# Minibinder variants against a Thalassotalea STAS/SEC14 domain-containing protein

The target was a STAS/SEC14 domain-containing protein from Thalassotalea.

Target sequence: MLYRLSFGYIKKLSENTAEVIVNNNVTFTLEMVEEYETFLQQHYSNKLGILVNKINRYTYTPEAQLCIGSLSNIAAFAIVHYHPFDAKQTNILAHARSVDKLNMKTFDGYQLGRECALNWLKLELQNCHS

Starting binder: MTNAERRRRLGPAEFDALAGAVYSLVARVQAKAEAEAEKYSSEGRQREAMRRTKVALRPQLREIRRQLNER

Predicted structure:
């Protein structure tokens, strides 16, 4: 099931997995982080795997970058890239959040990255024991 | 409104000063979250302390962003 939010869409892939697509040219704000958190808390009660599908180009404010992915029930983020810009943005976020111990892994969308990301999320959800 | 649009409204020095203040506050919030997490020994308690501290300081982050957006 697909849900429209202010920044784009979240697709419920399963009881434990969501796909996030942010619209092109969005600057992801702290308010959007809070909207995203509220949605996830309303729609998921267990450990959760997030597929971030970067088919569009978008950025974060520094405060959004600081706070995104803080929900305690998010076990893993799989980031699917289609452009070098997306990989660079993911590395910047990972560095800024390194002590937060976010469980993040990147995948090349042109090399079966989405399928690989979903498989990795399944494994991480099994390992996290929600 | 984008940061490029805001640079066009504000003089470059004024925008850079406000943007710098945002980055400085973000750095201070992260440092405070790390310090709070260090009070606990388990990884789970450390993550929760960090999350809690950042949530508690979101009003300050919203306020400085609002000031940047309004100038």
């Amino acid at each position: 099931m697909l849900y429209r939010l202010s920044f784009g869409y979240i697709k419920k892939l399963s009881e434990n997995t969501a796909e996030v697509i942010v619209n092109n040219n969005v600057t992801f704000t702290l308010e959007m982080v809070e909207e995203y958190e509220t949605f996830l808390q309303q729609h998921y009660s267990n450990k959760l795997g997030i597929l971030v599908n970067k088919i569009n180009r978008y950025t974060y404010t520094p405060e959004a970058q600081l706070c995104i992915g803080s929900l305690s029930n998010i076990a893993a983020f799989a980031i699917v890239h289609y452009h070098p810009f997306d990989a660079k943005q993911t590395n910047i976020l990972a560095h800024a959040r390194s002590v937060d111990k976010l469980n993040m892994k990147t995948f090349d969308g042109y090399q079966l990255g989405r399928e690989c990301a979903l498989n990795w999320l399944k494994l991480e959800l099994q390992n996290c024991h929600s | 409104m984008t940061n490029a649009e805001r640079r066009r409204r504000l003089g470059p020095a004024e925008f850079d000063a406000l943007a710098g203040a945002v980055y400085s506050l973000v750095a201070r919030v992260q440092a405070k979250a790390e310090a709070e997490a260090e009070k606990y020994s388990s990884e789970g308690r450390q993550r929760e302390a960090m999350r809690r501290t950042k949530v508690a300081l979101r009003p300050q982050l919203r306020e400085i962003r609002r000031q940047l957006n309004e100038r």

All structures and effects on binding were computed rather than measured.

## Binder helices 2 and 3

The first candidate combined M to E at position 50 with R to F at position 58, and predicted binding was greatly reduced. In the starting design, which was the first baseline, M50 lay against target D100, while R58 formed salt bridges with target E34 and E37 and touched L30 and C67. The variant could not be placed reliably on the target. Charge repulsion at 50 and lost salt bridges at 58 were both plausible causes.

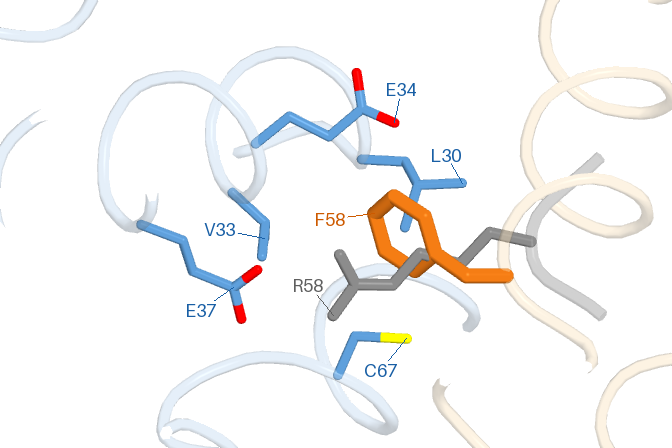
R to F at position 58, with the old side chain in gray, the new one in orange and target L30, V33, E34, E37 and C67 in blue. These views use one predicted model apiece and draw its polar contacts as dashes; the text follows the consensus of the predictions, so the two can differ.

Pairing V to W at position 22 with R to I at position 51 scored far below the baseline. W22 rested on target P62 and E63, which valine had only grazed, and hydrogen-bonded to E63, but binder V26 lost target L66. I51 kept target S70 and traded L71 for S72. The bulky ring may have disturbed nearby packing, although neither swap was tested alone.

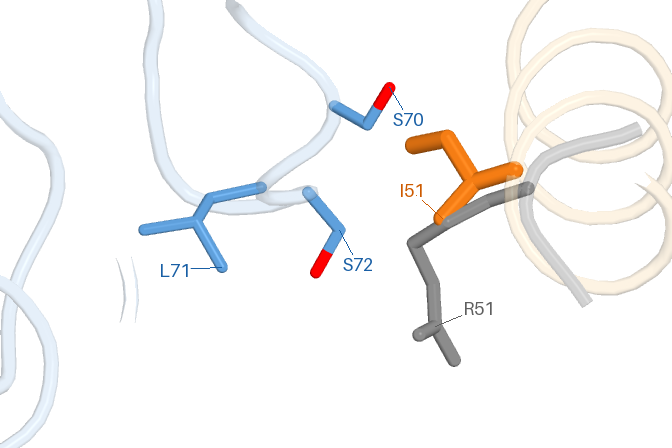
R to I at position 51, beside target S70, L71 and S72.

G to S at position 20 left predicted binding essentially unchanged. Neither residue made lasting contact with the target from this helix 2 site, and glycine stayed.

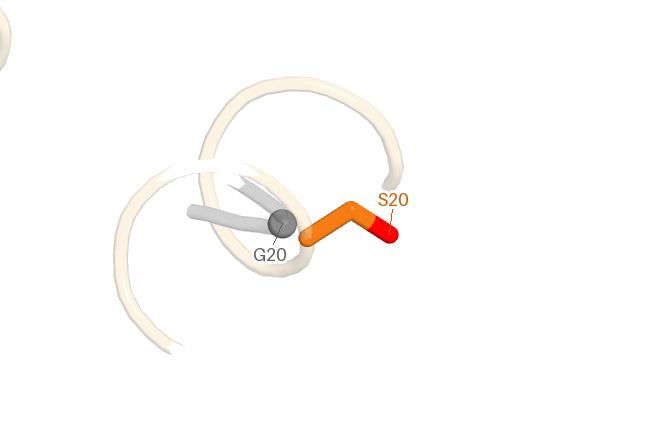
G to S at position 20, with no target residue close enough to draw.

V to I at position 26 was predicted to impair binding. Valine sat against target P62, E63 and L66, whereas isoleucine kept only P62 and L66. The extra methyl group apparently offered no better fit to this target helix.

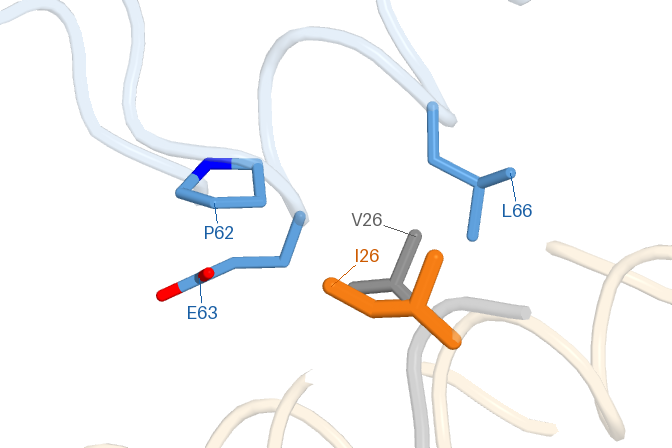
V to I at position 26, facing target P62, E63 and L66.

On helix 3, L to I at position 61 was expected to hurt. Both residues touched target E63, so the contacts did not explain the drop. Isoleucine branches closer to the backbone, which may have suited the helix less well.

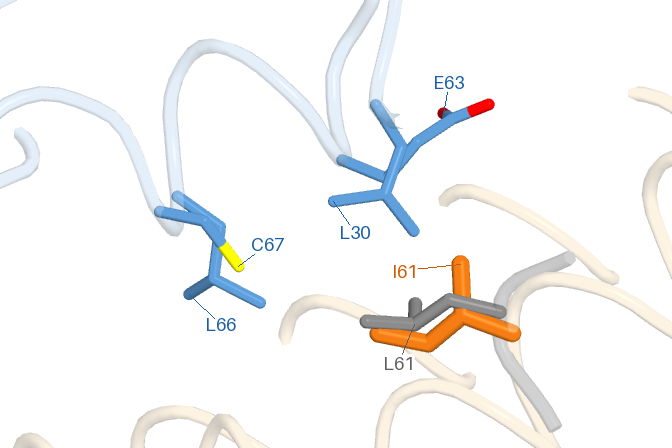
L to I at position 61, near target L30, E63, L66 and C67.

## Helix 2 around target P62 and E63

V to M at position 22 was predicted to improve binding greatly. Where valine had only brushed target P62 and E63, methionine settled against E63, and binder R51 gained a salt bridge to target E37. A longer, flexible side chain probably spanned a gap that valine could not. This candidate became the baseline.

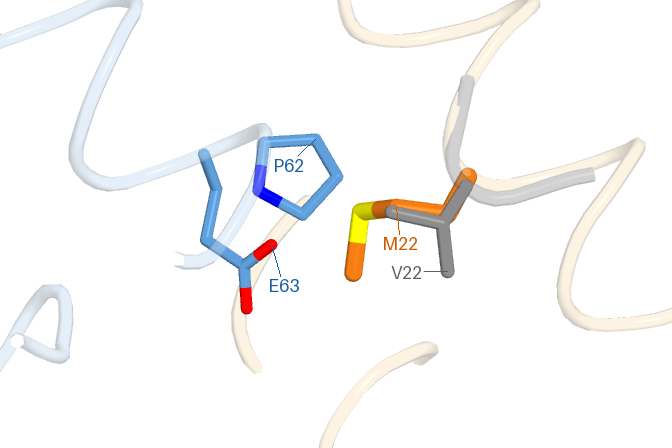
V to M at position 22, beside target P62 and E63.

A to M at position 19 scored above the baseline and was carried forward with M22. Neither residue touched the target consistently, so direct contacts did not account for the gain.

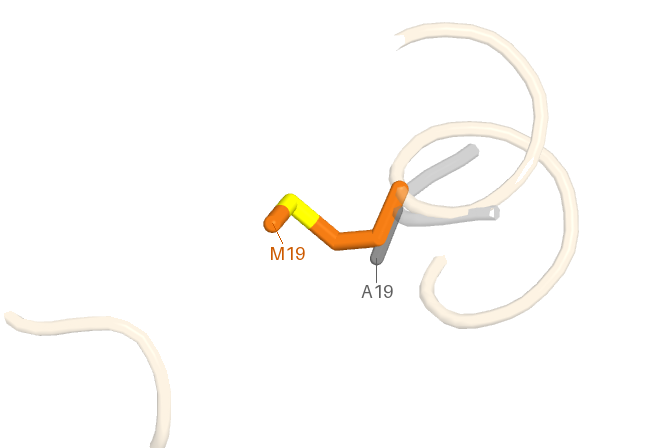
A to M at position 19, with no target residue within drawing range.

With Y to W at position 23, predicted binding stayed about the same. Either ring lay on target P62. Added contacts from binder M22 to target P62 and binder L61 to target L66 brought no evident benefit, and tyrosine remained.

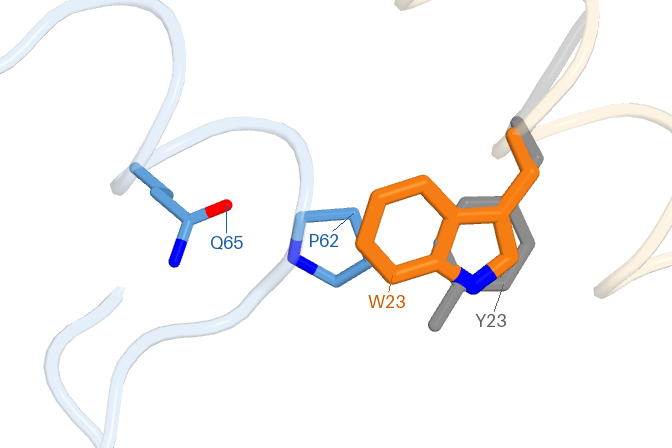
Y to W at position 23, near target P62 and Q65.

## Helix 3 and the patch around target T61 to E63

R to K at position 65 sharply reduced predicted binding. Arginine had leaned on target T61 and formed a salt bridge with E63, while lysine paired with target E31 instead. Positive charge alone seemed insufficient, perhaps because the site needed arginine's reach and broad, flat tip.

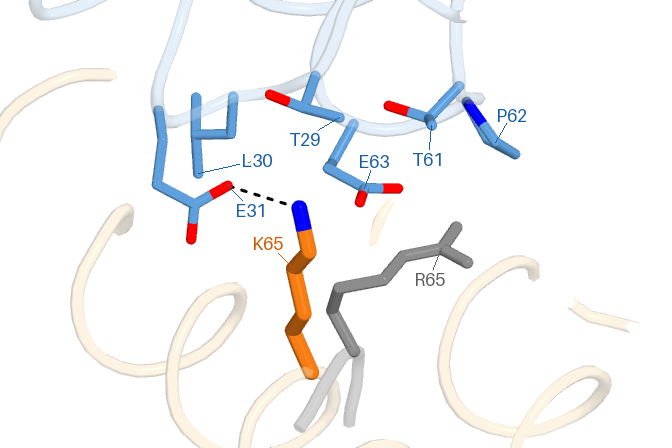
R to K at position 65, among target residues including E31, T61 and E63.

R to T at position 65 also scored far below the baseline. The short, neutral threonine only skimmed target L30 and E63, giving up the salt bridge and the T61 contact. The effect appeared to spread along helix 3, since binder R58 lost its bridge to target E34 and its contact with C67.

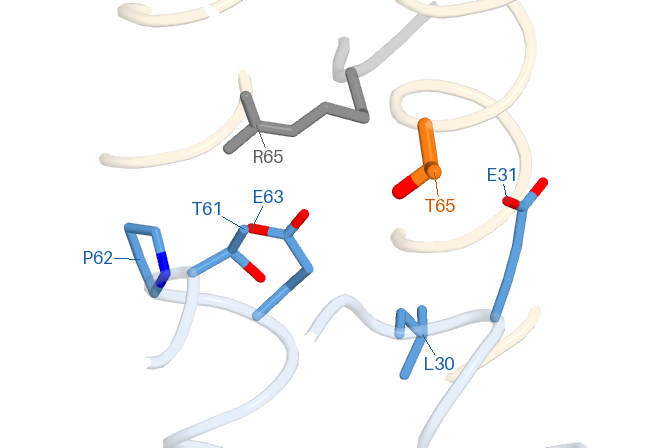
R to T at position 65, near target L30, T61 and E63.

Together, M to R at position 50 and L to W at position 61 were expected to hurt binding. R50 kept the contact with target D100 and added a salt bridge, but came close to the positive target K101. W61 extended beyond target E63 to L30, L66 and C67, while binder R58 lost C67 and binder E34 and E43 lost target V99 and K101, respectively. Repulsion or crowding may have outweighed the new contacts, though the swaps could not be judged separately.

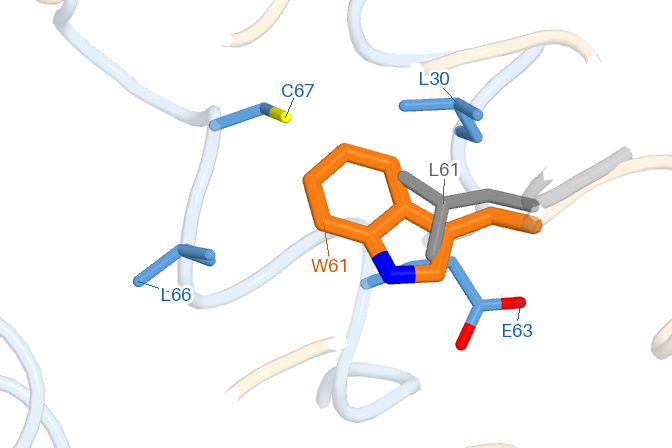
L to W at position 61, facing target L30, E63, L66 and C67.

Y to F at position 23, on helix 2, scored about level with the baseline and was not kept. Phenylalanine covered target P62 as tyrosine and tryptophan had, suggesting that a ring against the proline was enough and the hydroxyl dispensable.

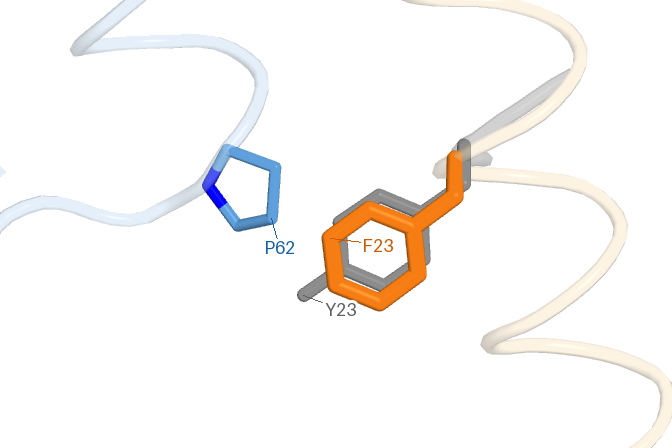
Y to F at position 23, beside target P62.

R to Y at position 65 was predicted to impair binding severely. Tyrosine left target T61 and E63 for T29 and E31, hydrogen-bonding to the latter. Binder K54 also lost its hydrogen bond to the target L66 backbone, and binder R58 its bridge to target E34. Every replacement for R65 had forfeited the E63 salt bridge, making that a likely shared cause.

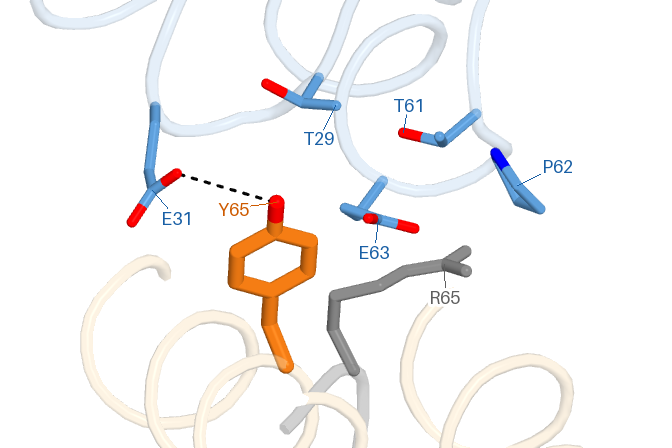
R to Y at position 65, near target T29, E31, T61 and E63.

## From target P62 to the S70 loop

A candidate with M to Y at position 22 and R to I at position 47 scored below the baseline. Y22 replaced methionine's packing against target E63 with a hydrogen bond and rested on P62. R47 had only glanced off target S72 and D100, whereas I47 met target K101. Binder V29 lost target L66, and binder R51 lost target L71. As with tryptophan, a ring at 22 may have loosened helix 2 from L66, but the second swap left this uncertain.

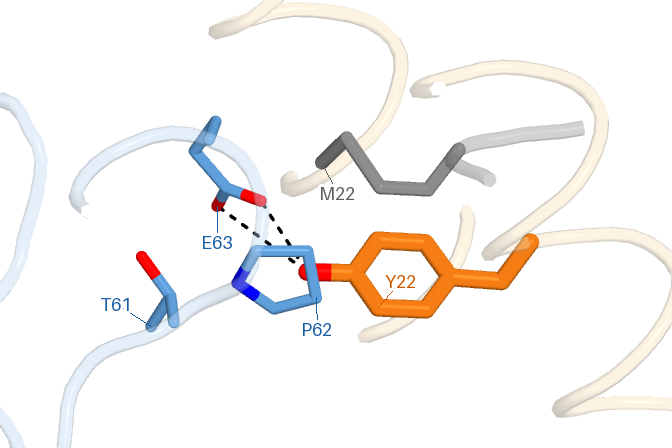
M to Y at position 22, beside target T61, P62 and E63.

V to I at position 26, now on the baseline carrying M19 and M22, left predicted binding about unchanged. Isoleucine again held target P62 and L66 without E63, so losing that contact was not always costly. Binder Q30 gained target V99, while binder E43 lost target K101. Valine was retained.

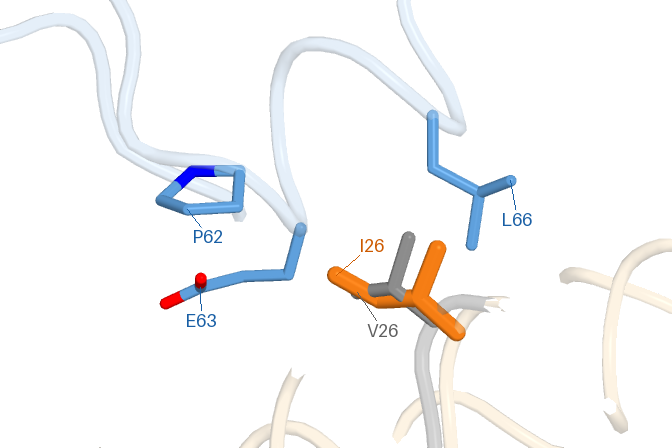
V to I at position 26, with target P62, E63 and L66.

R to H at position 51 combined with L to M at position 61 was expected to help, and both swaps were kept. H51 gave up the salt bridge to target E37, but stayed against S70 and L71 and added a hydrogen bond to S70. M61 reached target L66 as well as E63. Binder Q30 gained a hydrogen bond to the target A96 backbone and contact with V99. A compact polar ring may have suited the loop, and a flexible chain the nonpolar L66, but neither swap could be credited alone.

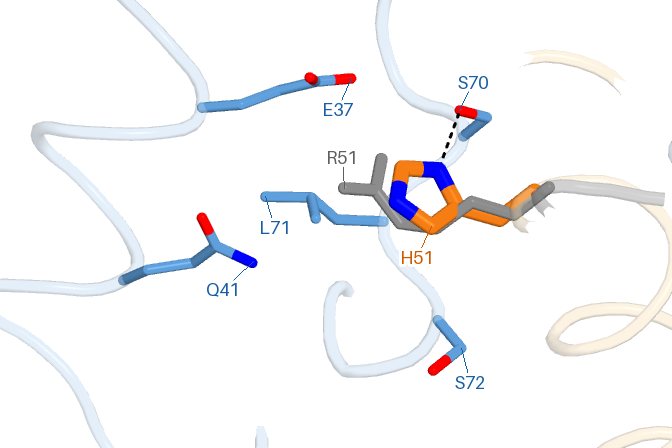
R to H at position 51, near target E37, Q41, S70, L71 and S72.

## The whole interface

The best design carried M19, M22, H51 and M61. It scored far above the start, and its interface was predicted with confidence.

Final binder: MTNAERRRRLGPAEFDALMGAMYSLVARVQAKAEAEAEKYSSEGRQREAMHRTKVALRPQMREIRRQLNER

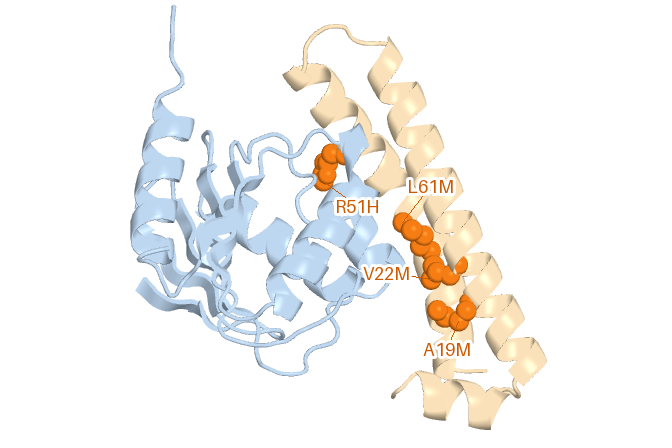
The final complex, with the target in pale blue, the binder in pale orange and side chains that differ from the start as orange spheres.

The predictions favored positive binder side chains facing the target's acids: R65 at E63, R58 at E34 and E37, R62 at E31 and E34, and K54 at D100. The evidence was clearest for arginine at 65, while K54 and R62 were never varied.

Around target P62, E63 and L66, they favored a flexible methionine at binder position 22, valine at 26, and leucine or, alongside H51, methionine at 61. All three aromatic residues tried served at 23. Polar binder H51 and Q30 supplied hydrogen bonds to the target's S70 loop and D100 region, and M19 was predicted to help without steady contact.

The changes to avoid were replacing R65 and placing isoleucine at 61, while isoleucine at 26 was at best neutral. Paired swaps argued more tentatively against large rings at 22, 58 or 61, charge at 50, and isoleucine at 47 or 51.